# Reading a Binding Site Through Its Mutations: A Minibinder Against a Nocardia Acyltransferase

Near the start of the target's chain, two phenylalanines sit side by side in a strand, the first of them a broad aromatic surface at the heart of the binding site. The target is a homoserine O-acetyltransferase/O-succinyltransferase family protein from Nocardia. Enzymes of this family acylate homoserine on the way to methionine. The binder is a minibinder of 89 residues. Every structure and every effect on binding described here was computed, not measured, so whether any of these designs really binds is unknown.

Target sequence: MAVTFFGIDPLRASIDVDWPALAAMDALIISGSEPKAADIAAEPSLAVVDRILRDCSGAASLLFSCQSAHAALHLLHGLERHRLPYRAHGAFDHWVHGAALDRMGGVQPGAHPGTALVEGLATPVRVTHSRWNAMTSADLREAGVDILLDSEEAEWHLATGPDGLRHVFLQGHPEYLPDTMAREHRRDLRRWLSDPMRPFPAIPSRYFPHDTEQTLLDLAVRLRTTFDPTLLDGFPLPTHHSEVMADWTADAEVFFANWIRAVAQARSTSTTPAAPAPQPIPSI

Starting binder sequence: DDDDEEEEEEELEEDEKKIDEEFEELEKKVDDGQDIDIGPLQLTIELLDPNISPKEAARVWRRYKRKMLRRPERVNELLERLRERRERQ

Modelled complex:
């Protein structure tokens, strides 16, 4: 079974993309990128996601993350992306949407096929978010998109189409490393120093330990009074999950294992023609 | 067991070294004023058993997420350096 990652940055995707090789994959994980437009319809990446939806429709699963999830939802369901009044940045609690699962796409009463993706997850599931934009849980429900992990504070994280696998949408970032949000916060502070007319970046929610948050509050006062960029030279970067408040990685591993097994099962249960299909183009 | 953890750590370190070597070469091109072509990062997971263990799936995920994050971070840094140099010209 062949699974690949694909980045949607137009500069990377427009040059030397082996579209026949991508179309031959059993599953794809499609990353997001930083927004370049206000409206999702104007994003340069929309054309790339549209081609993935067309050319990779033979895959057992397309897993869209962050902006690529918004692009896919726009193309499939006409959903619009909305700017948040403040950035959703940090770790947020999500819950398996048990009551909503019995309304899944009208396909069958009781268990949604996508419940396999959430088996063995904690209650609550901790998920990182890094976004100025949202599609709301209410808009997804109205469009008939099935939500499996939801939050009042951060909106949905995990949603699927009616079969629970062919299209999987992640609004958050289960792939984040221990230092990813710290690096983002440092970058946002650098951006603020270059343009102080912007709002000062808020500390990511439920991420830094209490002592580190105090250091960052003191740093914020010093940055606002001096505008000295050398104050960022000692910025605290965690190296291990034990150095941050939230541990989203255990649930992310369980989710990914569930997804991989679901893809493998979908391929093993399909009726195959007598002749074997041509082998996909190997990638190194 | 300890051998499995040591083997996984060695795989992660090897993946990080390959990314670093790729980006050292690209950094030289940017410093010389050349255009760069990074291409997509691909990770192929072949012949997965439908009964893959959660432990093995977690190992695959840990390797994959490193490649998903480190490579794009380095790309963005290089593109910003290239734009800054072009603006000075």
């Amino acid at each position: 079974m062949a699974v690949t990652f694909f980045g949607i940055d137009p500069l990377r995707a427009s040059i030397d993309v082996d579209w026949p090789a991508l179309a031959a994959m059993d599953a794809l994980i499609i990353s997001g990128s930083e927004p370049k437009a206000a409206d999702i319809a104007a994003e340069p990446s929309l054309a790339v996601v549209d081609r993935i939806l067309r050319d990779c429709s033979g895959a057992a699963s397309l897993l869209f993350s962050c902006q690529s999830a918004h692009a896919a939802l726009h193309l499939l369901h006409g959903l619009e992306r909305h700017r948040l009044p403040y950035r959703a940045h940090g770790a947020f609690d999500h819950w398996v949407h048990g009551a909503a699962l019995d309304r899944m796409g009208g396909v069958q009463p009781g268990a949604h096929p996508g419940t396999a993706l959430v088996e063995g997850l904690a209650t609550p599931v901790r998920v990182t978010h890094s976004r100025w934009n949202a599609m709301t849980s209410a808009d997804l429900r109205e469009a008939g998109v099935d939500i499996l992990l939801d939050s009042e504070e951060a909106e949905w994280h995990l949603a699927t189409g009616p079969d629970g696998l062919r299209h999987v949408f992640l609004q958050g970032h289960p792939e984040y490393l221990p230092d990813t949000m710290a690096r983002e916060h440092r970058r946002d502070l650098r951006r603020w120093l270059s343009d102080p007319m912007r709002p000062f970046p808020a500390i990511p929610s439920r991420y830094f330990p209490h002592d580190t948050e105090q250091t960052l509050l003191d740093l914020a006062v010093r940055l606002r009074t001096t505008f000295d960029p050398t104050l960022l030279d000692g910025f605290p970067l965690p190296t291990h999950h034990s150095e941050v408040m939230a541990d989203w990685t255990a649930d992310a591993e369980v989710f990914f294992a569930n997804w991989i097994r679901a893809v493998a099962q979908a391929r093993s249960t399909s009726t195959t023609p007598a002749a074997p299909a041509p082998q996909p183009i190997p990638s190194i | 067991d300890d051998d499995d953890e040591e083997e996984e750590e060695e795989e992660l370190e090897e993946d990080e070294k390959k990314i670093d070597e790729e980006f050292e070469e690209l950094e030289k091109k940017v410093d010389d004023g050349q255009d760069i072509d990074i291409g997509p990062l691909q990770l192929t997971i072949e012949l997965l058993d439908p009964n893959i263990s959660p432990k093995e799936a977690a190992r695959v995920w840990r390797r994959y997420k490193r490649k998903m994050l480190r490579r794009p971070e380095r790309v963005n840094e290089l593109l910003e350096r290239l734009r800054e140099r072009r603006e000075r010209q």

The first phenylalanine is F5 of the target. Around it lie the rest of the target's first strand (M1 to G7), a loop carrying E175, Y176 and L177, and a helix carrying E253, F256 and A257. The site is therefore greasy in the middle, with acidic residues close by.

The starting binder met it with two elements. Its strand 1, around residues 41 to 48, ran along the target's first strand and made backbone hydrogen bonds with it. Its helix 2 laid W61, Y64, K65, M68 and L69 over the phenylalanines and the E175 loop, while R62 formed a salt bridge with the target's E253. Each round below changed one or two binder residues and was compared with the running best at that point.

## D35E

D35 sat in the loop before the binder's strand 1, and the mutation to glutamate lengthened the side chain while keeping its negative charge. It was predicted to be helpful, and D35E became the running best. The contacts do not explain why: neither D35 nor E35 held a steady contact with the target. The one gain listed was elsewhere, where the binder's M68 now packed against the target's I29.

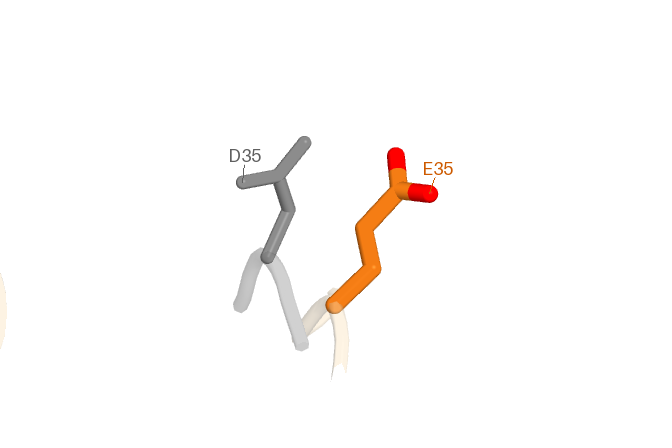
Close-up of D35E, with the old side chain in gray and the new one in orange, the old binder laid onto the new pose; no target residue is close enough to be drawn. In every panel, a dashed line is a polar contact in that particular model; the discussion ignores those that don't recur across predictions.

## R62L

R62, on helix 2, was exchanged for leucine, similar in reach but uncharged. This was predicted to weaken binding by a large margin, so the running best stayed as it was. R62 had formed a salt bridge with the target's E253, and leucine has no charge with which to replace it. That lost pairing probably contributed, though the modelled position of L62 was too uncertain to show what the new side chain did instead.

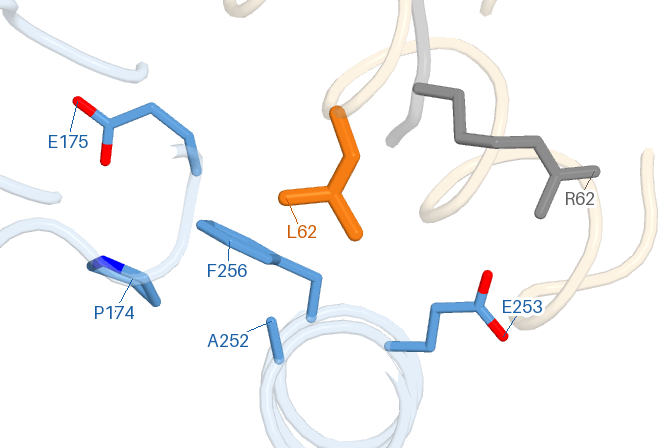
Close-up of R62L with the target's P174, E175, A252, E253 and F256.

## Y64E

Y64, one of the helix 2 residues facing the target's first strand, became glutamate. The result was a predicted loss, and the mutation was not kept. In the running best, the tyrosine side chain hydrogen-bonded to the backbone of V3 and packed against V3, I29 and F256 of the target. E64 touched only F5, and the whole pose shifted. A likely reason is that a negative charge suits this greasy patch poorly, whereas tyrosine offers both an aromatic ring and a polar hydroxyl.

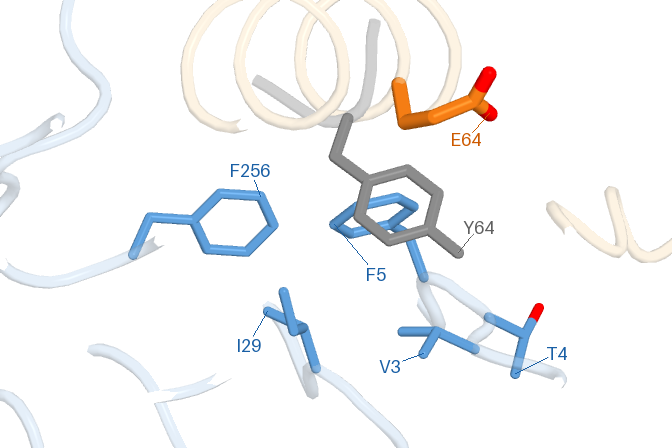
Close-up of Y64E with the target's V3, T4, F5, I29 and F256.

## M68R

M68 lay one helical turn beyond Y64, and here it became arginine, long and positively charged. On its own, this mutation was predicted to be harmful, and the running best did not change. Methionine had packed against the target's F5, I29 and E175. R68 came only loosely near F6 and did not pair with E175. The pose moved as well, and Y64 lost its hydrogen bond to the backbone of V3. The inference is that a charged side chain repaid little here for the nonpolar contact it displaced, as long as it found no partner.

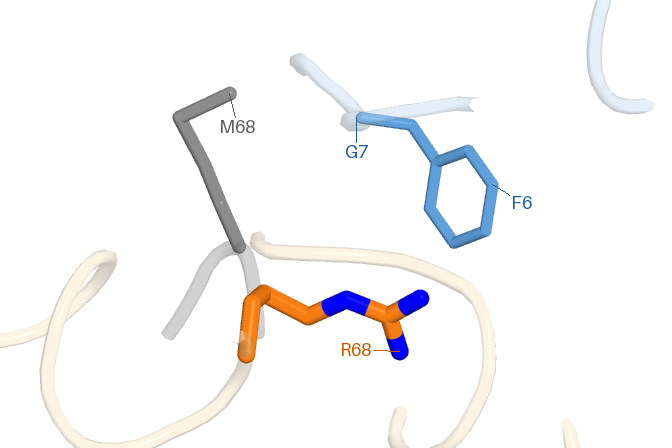
Close-up of M68R, the old binder laid onto the new pose, with the target's F6 and G7.

## L47F

L47 belonged to strand 1, and phenylalanine gave it a larger, aromatic side chain. The mutation was predicted to be harmless, with no real change in either direction, so it was not carried forward. L47 had packed against the target's A2. F47 was instead listed with a backbone-to-backbone hydrogen bond to M1, a contact that does not depend on the new ring. One nonpolar residue had replaced another, which may be why so little changed.

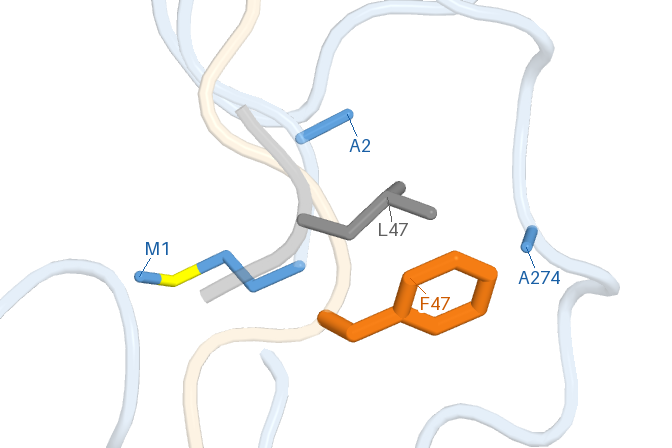
Close-up of L47F with the target's M1, A2 and A274.

## V60Y

V60, on helix 2, packed against the target's F256, and the mutation put a much bulkier tyrosine there. It was predicted to weaken binding, and the running best stood. Despite its size, Y60 made only slight contact with F256, and the neighboring Y64 lost its hydrogen bond to the backbone of V3. Probably the small valine fitted this spot better than a large ring could.

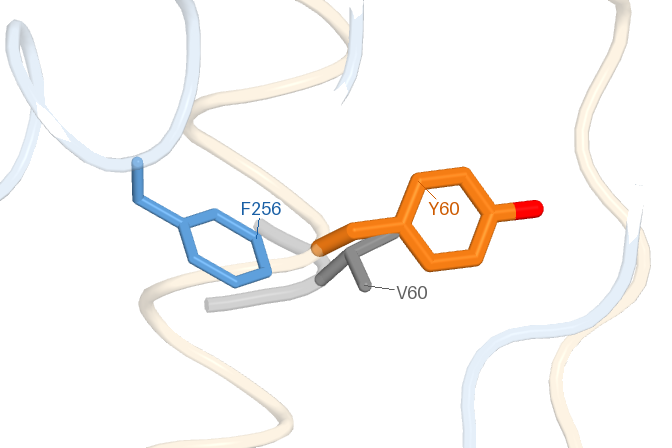
Close-up of V60Y with the target's F256.

## L41P

L41 stood at the start of strand 1, against the target's G7, and was replaced by the rigid residue proline. The predicted effect was neutral, and the mutation was set aside. P41 packed against the target's R12 rather than G7, and the pose shifted. M68 lost its contacts with I29 and E175, while Y64 packed against F5 and R70 formed a salt bridge with the target's D179. These gains and losses may have roughly offset one another.

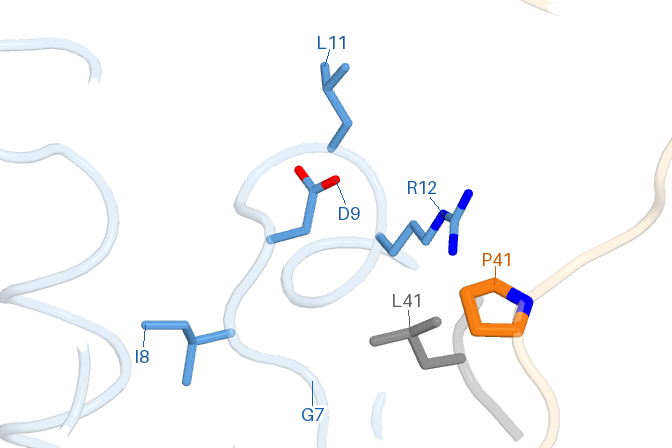
Close-up of L41P with the target's G7, I8, D9, L11 and R12.

## P40M and M68H

Two mutations came together in this round: P40, in the loop before strand 1, became methionine, and M68, on helix 2, became histidine. The pair was predicted to be harmful by a wide margin, and the running best was kept. P40 had only grazed the target's D16, whereas M68 had packed against F5, I29 and E175, so more contact was at stake at position 68. Neither new side chain was placed with confidence, however, and the two mutations were not tested separately, so the loss cannot be assigned to either.

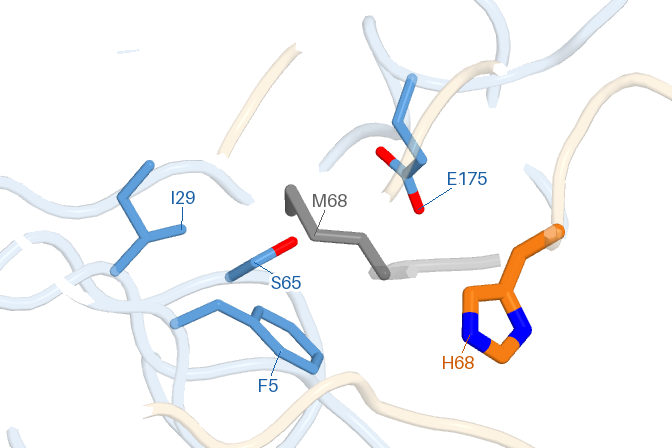
Close-up of M68H, the variant laid onto the earlier design's pose, with the target's F5, I29, S65 and E175.

## M68R and P72R

M68R returned, this time joined by P72R, one helical turn further along helix 2. Together they were predicted to strengthen binding, and the running best now carried D35E, M68R and P72R.

R68 now formed a salt bridge with the target's E175, and its side chain hydrogen-bonded to the backbone of G32. P72 had held no steady contact. R72 hydrogen-bonded to Y176, packed against it and formed a salt bridge with E184, though it also lay close to the like-charged R187. Two arginines meeting two acidic residues is a plausible reason for the gain. M68R alone had been a predicted loss, so its benefit appeared only in company with P72R; P72R was never tried alone.

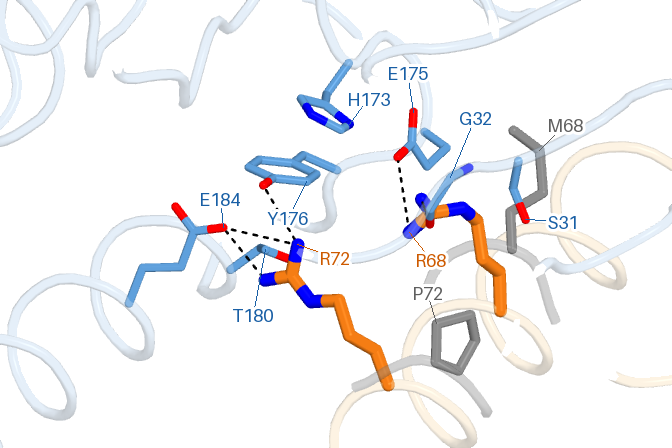
Close-up of M68R and P72R with the target's S31, G32, H173, E175, Y176, T180 and E184.

## I45F

I45, in strand 1, packed against the target's M25, and phenylalanine offered a larger nonpolar surface. This was a predicted gain, and I45F joined the running best. F45 kept M25 and added A2 and P278, while the backbone of T44 regained a hydrogen bond to T4. The broader ring probably helped by covering more of this nonpolar pocket.

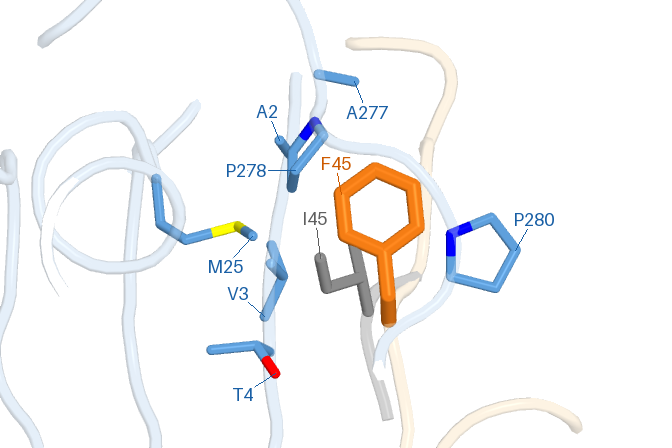
Close-up of I45F with the target's A2, V3, T4, M25, A277, P278 and P280.

## K65D

K65, on helix 2, packed against the target's E175 and L177. Aspartate made it shorter and reversed its charge. The mutation was predicted to weaken binding severely, and it was not kept. D65 sat beside E175 with the same negative charge and no longer packed against L177. Repulsion between the two acids is the likely reason, accompanied by a shifted pose in which F45 lost its contact with A2.

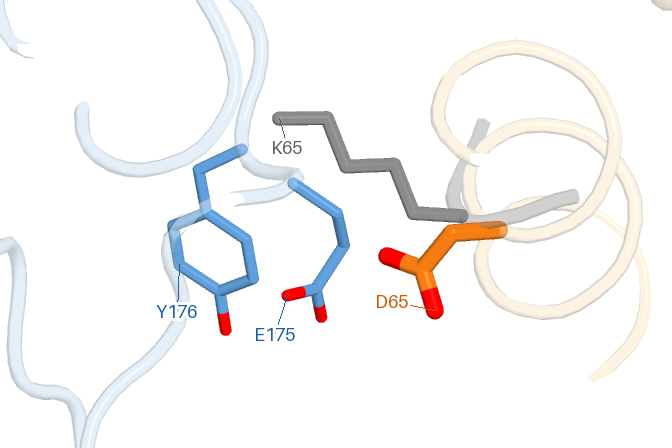
Close-up of K65D, the old binder laid onto the new pose, with the target's E175 and Y176.

## Y64E, on the new running best

The same change from tyrosine to glutamate was now made beside F45, R68 and R72. It was again predicted to be harmful, this time by a large margin, and the running best was unchanged. Both Y64 and E64 packed against the target's F5, so that contact alone does not separate them. But the pose shifted, T44 lost its backbone hydrogen bonds to T4 and F5, and F45 came away from A2. As before, a charge set against an aromatic ring is the likeliest source of trouble.

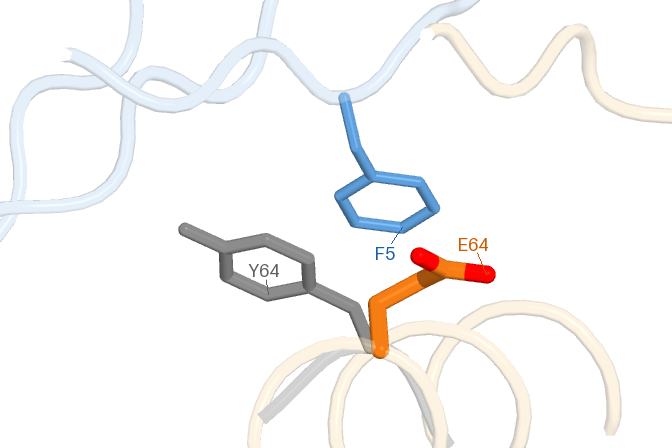
Close-up of Y64E, the old binder laid onto the new pose, with the target's F5.

## W61G

W61 was the largest side chain on the binding face of helix 2, and glycine removed it entirely. The predicted loss was large, and the tryptophan stayed. W61 had packed against P174, E175, A252, E253 and F256 of the target, whereas G61 made only slight contact with F256. Losing so much aromatic surface probably accounts for much of the effect. The binder's strand also suffered, with T44 losing its backbone hydrogen bonds to T4 and F5.

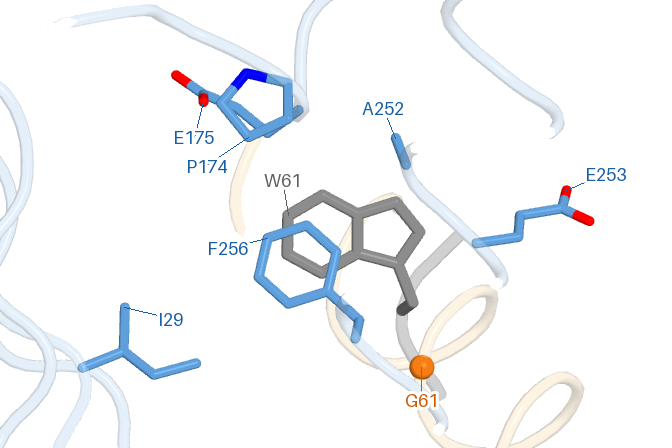
Close-up of W61G with the target's I29, P174, E175, A252, E253 and F256.

## E46K and Y64E

This round paired E46K, a charge reversal in strand 1, with another Y64E. The combination was predicted to be far weaker, and neither mutation was adopted. E46 had made a backbone-to-backbone hydrogen bond with the target's V3 and packed against F5; K46 made a backbone hydrogen bond to T4 instead. E64 still packed against F5, but T44 again lost its backbone hydrogen bonds. Y64E alone had already brought a large predicted loss on this same running best, so what E46K added, for good or ill, remains unknown.

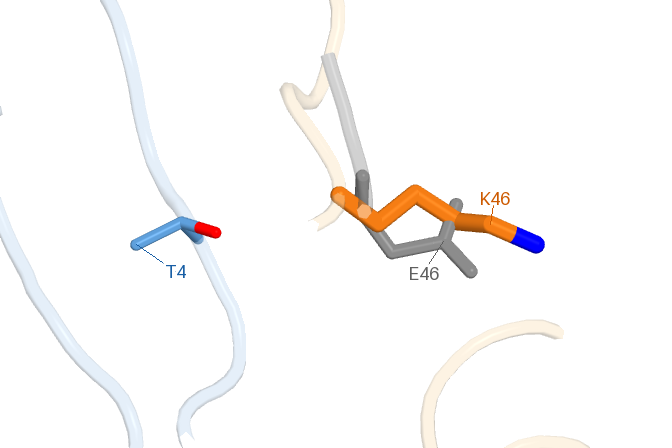
Close-up of E46K, the old binder laid onto the new pose, with the target's T4.

## I38E

I38, in the loop before strand 1, packed against the target's D9 and shared a backbone-to-backbone hydrogen bond with R12. Glutamate replaced its nonpolar side chain with a charged one. The mutation was predicted to be harmless, leaving binding about the same, and the running best was retained. E38 gave up those contacts but packed against P10 and L11 and formed a salt bridge with the target's K36. The new charge pairing may have made up for what was lost.

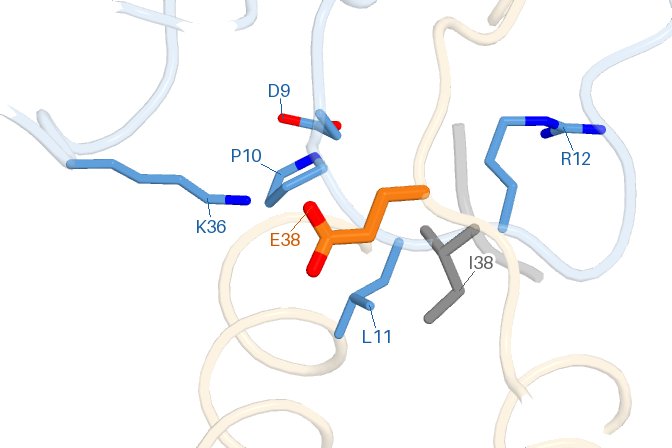
Close-up of I38E with the target's D9, P10, L11, R12 and K36.

## The overall best design

The best design carried D35E, I45F, M68R and P72R, and it was predicted to bind far more strongly than the starting binder.

Final binder sequence: DDDDEEEEEEELEEDEKKIDEEFEELEKKVDDGQEIDIGPLQLTFELLDPNISPKEAARVWRRYKRKRLRRRERVNELLERLRERRERQ

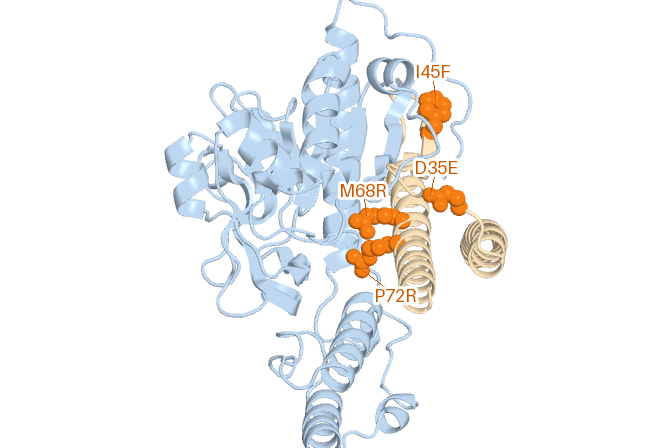
The whole final complex, with the target in pale blue, the binder in pale orange, and the side chains that differ from the start as orange spheres.

## What this target wants from a binder

The predictions favor a binder that lays a strand along the target's first strand and a helix over F5, F256 and the E175 loop. On that helix, position 61 calls for a large aromatic side chain, and position 64 favors tyrosine over glutamate, which was a predicted loss every time it appeared. Position 60 favors small, nonpolar valine over tyrosine.

Around this greasy center, the predictions favor positive charge facing the target's acids: arginine at 62 for E253, and lysine rather than aspartate at 65, near E175. Arginines at 68 and 72, facing E175 and E184, are favored as a pair. Arginine at 68 without its partner was a predicted loss, and arginine at 72 alone remains untested.

In the strand, position 45 favors phenylalanine over isoleucine, reaching A2, M25 and P278. Positions 38, 41 and 47 tolerated the single changes tried there, so they seem less demanding. The gain from glutamate at 35 is worth keeping, but its cause is unclear.

Above all, the predictions advise against placing acidic side chains beside F5 or E175, and against trimming away the aromatic surface that covers F256.